# Mutating a nanobody against holo-[acyl-carrier-protein] synthase

The target is holo-[acyl-carrier-protein] synthase from Clostridium: MIEGIGLKVFEITEFNKIININKEKFINDIFTSEERKYCEKRNNGSLAVRFAAKIAWMKATGEPDIFNFLDIEIVNDELGKPNIILYGEALLFFNKMKLHESILSLSHSKNIATAFVLLQK

The starting nanobody, numbered sequentially rather than by an antibody scheme: QVQLQESGGGLVQAGGSLRLSCAASGNIENFNTVGWYRQAPGKERELVASIKRYMEPRYADSVKGRFTISRDNAKNTVYLQMNSLKPEDTAVYYCAARLATPGGRVVVSPDENLYWGQGTQVTVSS

Structure prediction before any mutation:
């Protein structure tokens, strides 16, 4: 049973403007240490899709205001497939709503980053 | 502790405008979400508008296109510009803020970091 869906599309130039206002603060507010380690060897596109994924997850809940970005972590498995790990308020919400899975799809070109999240019971 | 103080409420004729202000103690950049709620007599408190940091503002359907929320981090102040006011907008308006938690994976109750102002009355006459 589909409980919710969320979509976030970013222009990469828009993302770059946001991050450049105060890069250190933005990075520390949004990304876990594991996500930062993963993206150190990569371009801002990797950060942009993870940021989009967290936003899409929050939109799919219908209650984005209550969640901390740091409680929604994007982790790649051994095959490079991105998955979502939840903590704190996000995990509590997931369990309270009896959700089974957060399905994540990421895509980007040089200009556009897209994230789609489907919450399934 | 965070203290929030609203101002700018009052009496206005339908079609008029008001601007609400919410001054916050502490650094408003540490707030995860700031917003405005309202409560009419005999009704439940409802969300009017909110800003989650790094995201676009959200609005109740009843106020979209008429109300604008904004924040000024240098002044530690949140604003609600209310245009084309209707009698249905009559309520006590409350500023609310949810603090950002420090990094970590500790489970925290949603209400522990939620703070409210005292409220300001907005009355729209027909």

All structures and binding changes here come from a model's predictions of each variant's interface, not from measurements.

## 1. Positions 33, 54 and 105

What happens when the nanobody has asparagine in place of Thr33, isoleucine in place of Tyr54 and serine in place of Arg105? On the target, Thr33 (CDR1) hydrogen-bonds to the Asp65 backbone, Tyr54 (CDR2) bonds to Asp29 and packs against Phe26, Ile30 and Phe51, and Arg105 (CDR3) engages Glu73 and Tyr87.

Result: The trio is expected to reduce affinity greatly, so the start remains the working design. No reliable binding mode emerges, and no single mutation can be blamed.

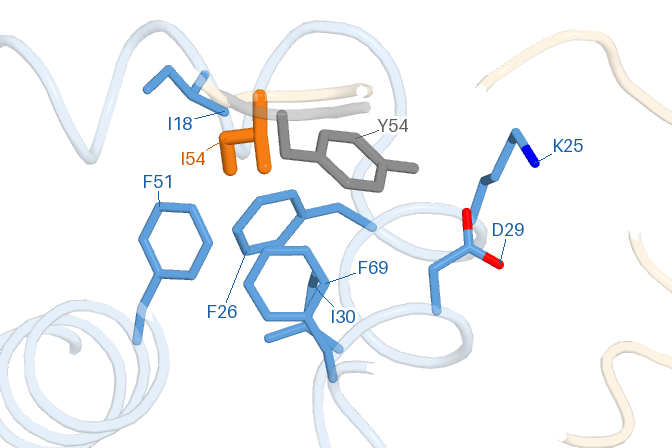
Isoleucine in place of Tyr54, overlaid on the earlier pose near target Phe26, Asp29 and Phe51, with the old side chain gray, the new one orange and target residues blue. In every panel, a dashed line is a polar contact in that particular model; the text counts only contacts that most of the models share.

## 2. Positions 53 and 105

What about isoleucine in place of Arg53 and valine in place of Arg105? Arg53 forms a salt bridge with target Asp29 but lies near the like-charged Lys25, while Arg105 pairs with Glu73.

Result: Expected affinity hardly moves, and the working design stands. Both new side chains only graze the target, suggesting that these salt bridges add little overall.

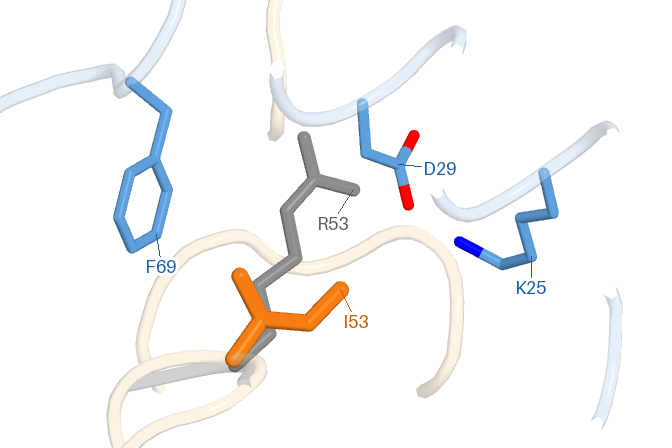
Isoleucine in place of Arg53, beside target Lys25, Asp29 and Phe69.

## 3. Position 33

How does serine in place of Thr33 fare? The threonine rests against target Asp65 and bonds to its backbone.

Result: This mutation is expected to enhance affinity, and it enters the working design. Serine keeps both interactions, so the contacts do not explain the gain. Shedding a methyl group may ease a tight fit.

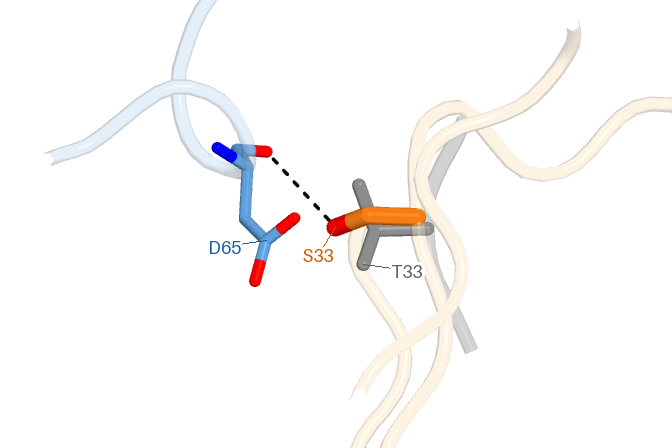
Serine in place of Thr33, beside target Asp65.

## 4. Position 53

What does isoleucine in place of Arg53 do alone? The arginine sits between the target's Asp29 and Lys25.

Result: Affinity is expected to stay about level, and the mutation is not kept. Isoleucine packs against target Phe69, while nanobody Asn30 loses its bond to Lys25. New packing and relief from repulsion may offset the lost polar contacts.

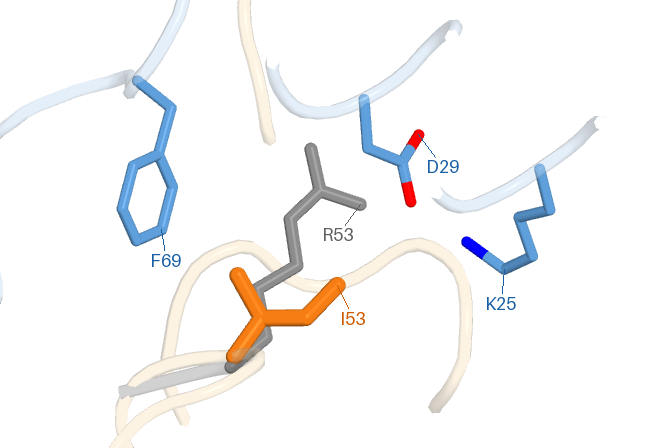
Isoleucine in place of Arg53, with target Lys25, Asp29 and Phe69.

## 5. Positions 53 and 54

What if isoleucine in place of Arg53 comes with methionine in place of Tyr54? Both original residues bond to target Asp29, and the tyrosine also nestles among Phe26, Ile30, Phe51 and Phe69.

Result: A large drop in affinity is expected, and the pair is discarded. The model cannot place the nanobody with confidence. Since Ile53 alone is neutral, the likely cause is methionine, which lacks tyrosine's ring and hydroxyl.

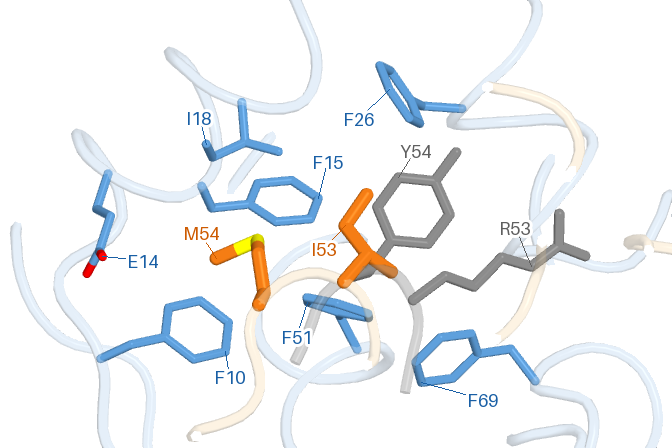
Methionine in place of Tyr54 and isoleucine in place of Arg53, with target residues including Phe26, Phe51 and Phe69.

## 6. Position 55

What comes of leucine in place of Met55? This CDR2 methionine lies against the target's Ile55, Pro64 and Phe69.

Result: Leucine is expected to reduce affinity, so methionine stays. The Pro64 contact disappears, and nanobody Tyr54 loses its packing with Phe51 and Phe69. A branched side chain probably fits here less well than a flexible one.

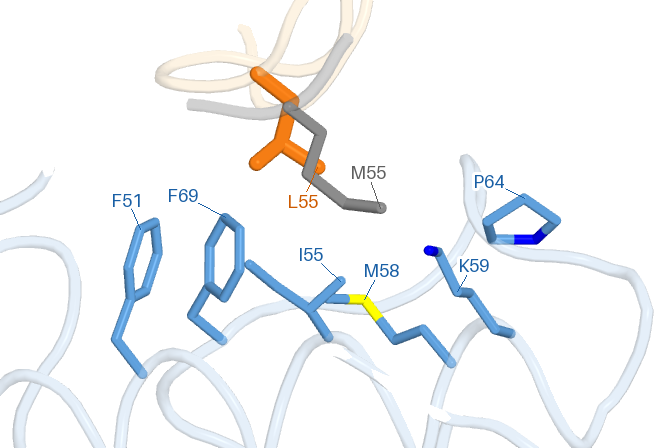
Leucine in place of Met55, near target Ile55, Pro64 and Phe69.

## 7. Positions 30, 33 and 98

What follows from tyrosine in place of Asn30, tyrosine in place of Ser33 and lysine in place of Arg98? The original residues touch target Lys25, Asp65 and Ile66, respectively.

Result: The variant is expected to reduce affinity sharply and is dropped. Tyr30 bonds to target Asp29, Tyr33 covers Pro64 to Ile66, and Lys98 pairs with Glu89. However, the nanobody shifts, and its Asn32 and Ser50 lose their bonds to Asp65, perhaps displaced by the added bulk.

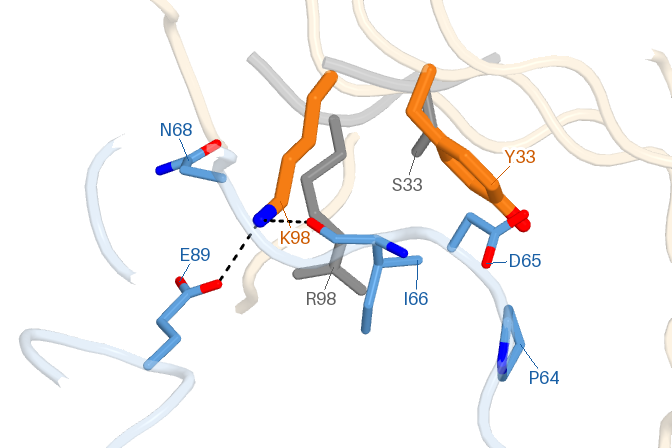
Tyrosine in place of Ser33 and lysine in place of Arg98, near target Asp65, Ile66 and Glu89.

## 8. Positions 33, 98 and 104

What about threonine in place of Ser33, isoleucine in place of Arg98 and serine in place of Gly104? Ser33 bonds to target Asp65, Arg98 leans on Ile66, and Gly104 skims Asp71 and Tyr87.

Result: Much lower affinity is expected, and none is retained. Contacts change little and leave the loss unexplained, though undoing the favorable serine at 33 may contribute.

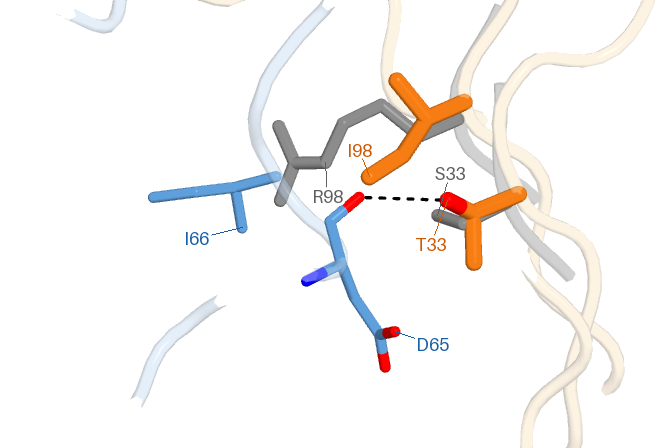
Isoleucine in place of Arg98 and threonine in place of Ser33, beside target Asp65 and Ile66.

## 9. Position 104

What does asparagine in place of Gly104 do? This CDR3 glycine makes only glancing contact with target Asp71 and Tyr87.

Result: No real change in affinity is expected, so glycine remains. Asparagine packs against Tyr87 and its backbone bonds to Asp71, but added contacts need not bring a net gain.

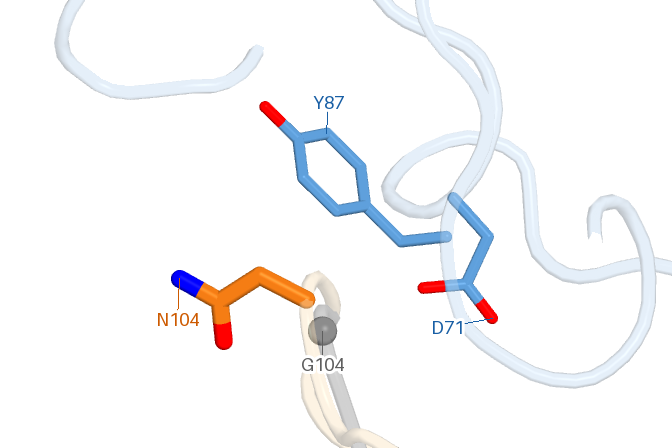
Asparagine in place of Gly104, beside target Asp71 and Tyr87.

## 10. Position 32

How about glycine in place of Asn32? This CDR1 asparagine hydrogen-bonds to the target's backbone at Asp65 and Phe67.

Result: Glycine is expected to reduce affinity and is set aside. It makes no lasting contact, and nanobody Asn30, Lys52 and Arg53 also lose interactions. The asparagine's amide probably helps position its neighbors.

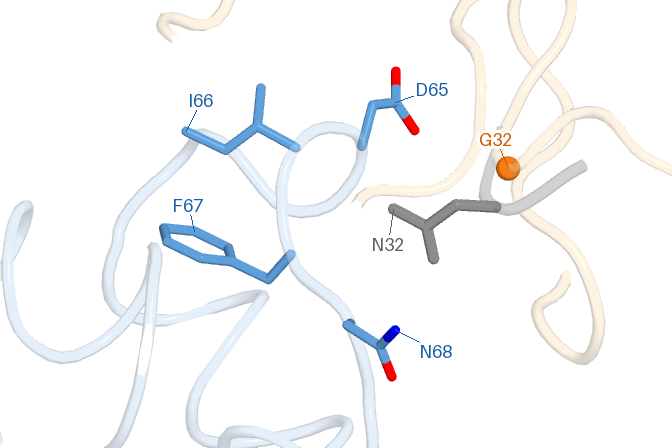
Glycine in place of Asn32, beside target Asp65 through Asn68.

## 11. Positions 29, 33 and 102

What happens with methionine in place of Glu29, valine in place of Ser33 and isoleucine in place of Pro102? Glu29 brushes target Lys25, Ser33 bonds to Asp65, and Pro102 has no consistent partner.

Result: Expected affinity falls steeply, leaving the working design unchanged. Met29 and Ile102 add no firm contact. Valine has no hydroxyl to bond with Asp65, and nanobody Asn30 and Asn32 lose bonds too. Crowding at 33 is plausible but not isolated.

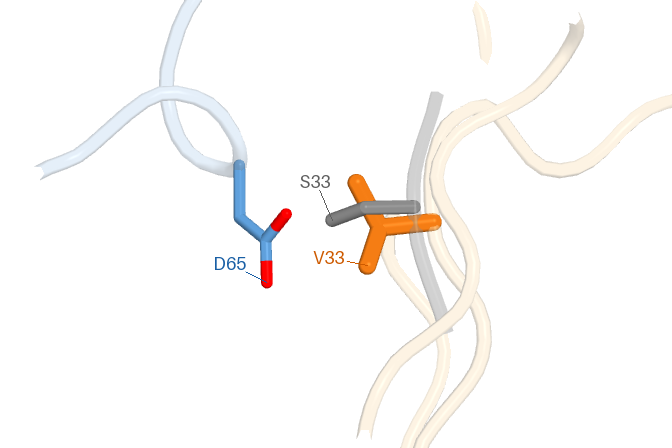
Valine in place of Ser33, beside target Asp65.

## 12. Positions 53, 103 and 106

What about isoleucine in place of Arg53, alanine in place of Gly103 and isoleucine in place of Val106? Arg53 pairs with target Asp29, while the two CDR3 residues just reach Leu70 and Gly88, respectively.

Result: Together they are expected to enhance affinity, and all join the working design. Ile53 makes little contact, but Ala103 packs against target Leu70, and Ile106 against Gly88 and Leu92. Nanobody Thr101 and Val107 gain contacts with Glu89, while Ser33 loses its hydrogen bond. With Ile53 neutral alone, closer CDR3 packing is the likely explanation.

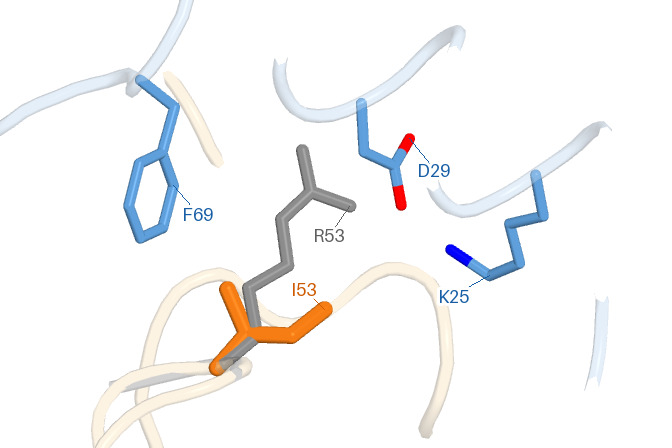
Isoleucine in place of Arg53, near target Lys25, Asp29 and Phe69.

## 13. Positions 33, 58 and 107

What comes of threonine in place of Ser33, lysine in place of Arg58 and threonine in place of Val107? Ser33 touches target Asp65, Arg58 pairs with Asp65 and lies on Pro64, and Val107's backbone bonds to Glu89.

Result: This set is expected to reduce affinity greatly and is not adopted. Both threonines add hydrogen bonds, and lysine keeps the salt bridge but leaves Pro64. That lost packing and the extra methyl at 33 may both matter.

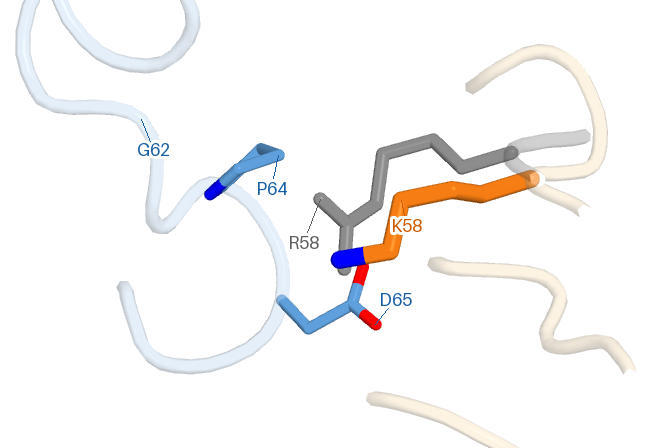
Lysine in place of Arg58, near target Gly62, Pro64 and Asp65.

## 14. Positions 105 and 113

What about valine in place of Arg105 and tyrosine in place of Asn113, both in CDR3? Arg105 now only skirts target Gly88 and Glu89, and Asn113 has no regular contact.

Result: The pair is expected to enhance affinity and is carried forward. Contacts are essentially unchanged, so they reveal neither the reason nor which mutation matters.

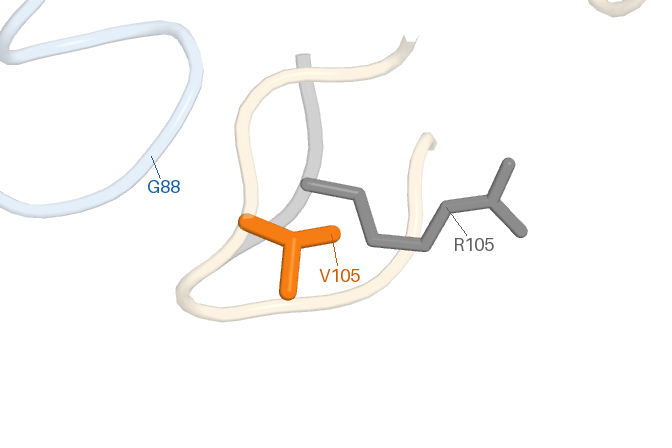
Valine in place of Arg105, beside target Gly88.

## 15. Position 52

How does tryptophan in place of Lys52 fare? This CDR2 lysine lies along target Met58, Pro64 and Phe69 and bonds to the backbone of Pro64 and Phe67.

Result: A major loss of affinity is expected, so lysine stays. Tryptophan touches only Pro64. Despite new contacts around target Asp65, nanobody Ser50 and Tyr54 lose hydrogen bonds. The ring probably cannot mimic lysine's slender chain and amino tip.

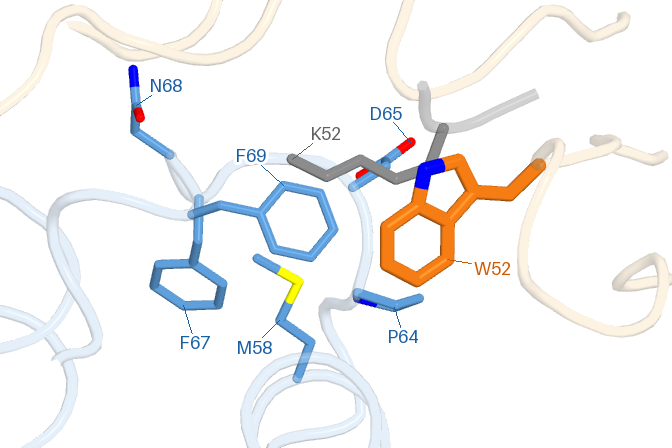
Tryptophan in place of Lys52, near target Met58, Pro64, Phe67 and Phe69.

## 16. Position 52

What about proline in place of Lys52, the residue spanning target Met58, Pro64, Phe67 and Phe69?

Result: Proline is also expected to reduce affinity sharply and is discarded. Again only its Pro64 contact survives, and nanobody Ser50 and Tyr54 lose bonds. Similar losses with large and small replacements suggest that lysine's reach and bonding are what count.

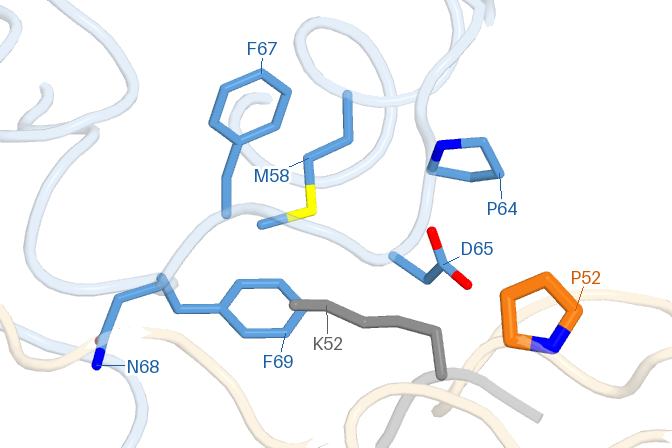
Proline in place of Lys52, near target Met58, Pro64, Phe67 and Phe69.

## 17. Positions 54 and 102

What happens with phenylalanine in place of Tyr54 and leucine in place of Pro102? Besides its hydrophobic packing, Tyr54 now bonds to target Lys25 and Asp29, while Pro102 grazes Asn68 and Asp71.

Result: Far weaker affinity is expected, and the working design holds. No dependable complex is predicted. The missing hydroxyl could be responsible, but so could a CDR3 loosened by losing proline.

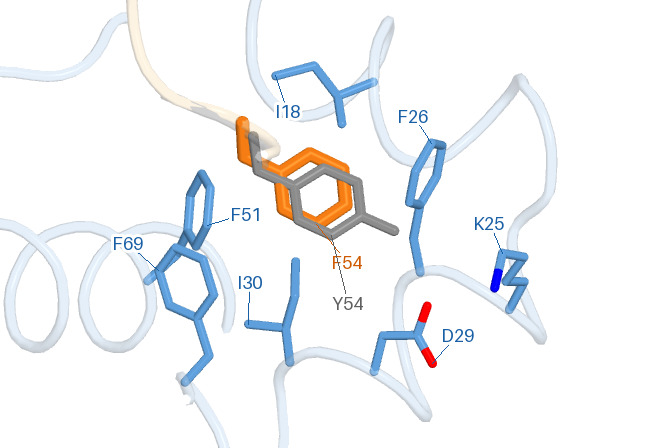
Phenylalanine in place of Tyr54, near target Lys25, Phe26, Asp29 and Phe51.

## The final design

Variant 14 is the best overall, with a confidently modelled interface and much higher expected affinity than the start. It carries Ser33, Ile53, Ala103, Val105, Ile106 and Tyr113.

Its sequence: QVQLQESGGGLVQAGGSLRLSCAASGNIENFNSVGWYRQAPGKERELVASIKIYMEPRYADSVKGRFTISRDNAKNTVYLQMNSLKPEDTAVYYCAARLATPAGVIVVSPDEYLYWGQGTQVTVSS

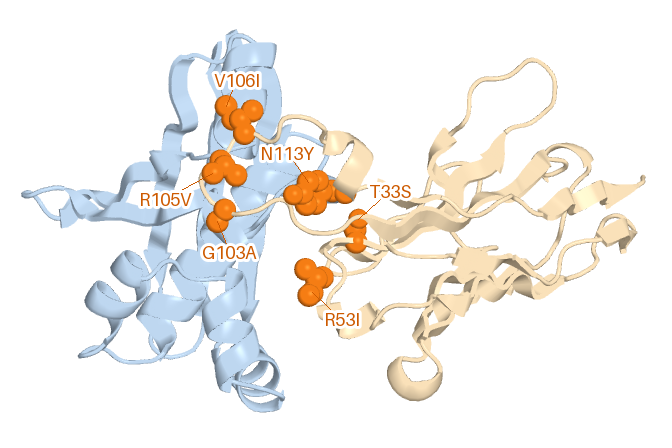
The whole final complex, with the target pale blue, the nanobody pale orange and side chains that differ from the start as orange spheres.

## What this target wants from a binder

The predictions favor a CDR2 fitted to the target's hydrophobic helical surface. Lys52 supplies a long chain that reaches backbone carbonyls, Tyr54 an aromatic ring with a hydroxyl near Lys25 and Asp29, and Met55 flexible packing.

Around target Asp65, they favor the nanobody's polar Asn32 and Ser50, a small serine at 33, and Arg58 for both charge and packing. In CDR3, the favored design keeps Arg98 against target Ile66 and sets modest hydrophobic side chains, Ala103 and Ile106, against Leu70 and Leu92. The arginines at 53 and 105 appear dispensable.

The predictions argue against replacing Asn32, Lys52 or Met55. They also disfavor enlarging Ser33 or changing Tyr54, Arg58, Arg98 or Pro102, though much of that evidence comes from combined mutations. Extra contacts alone are no guarantee of higher predicted affinity.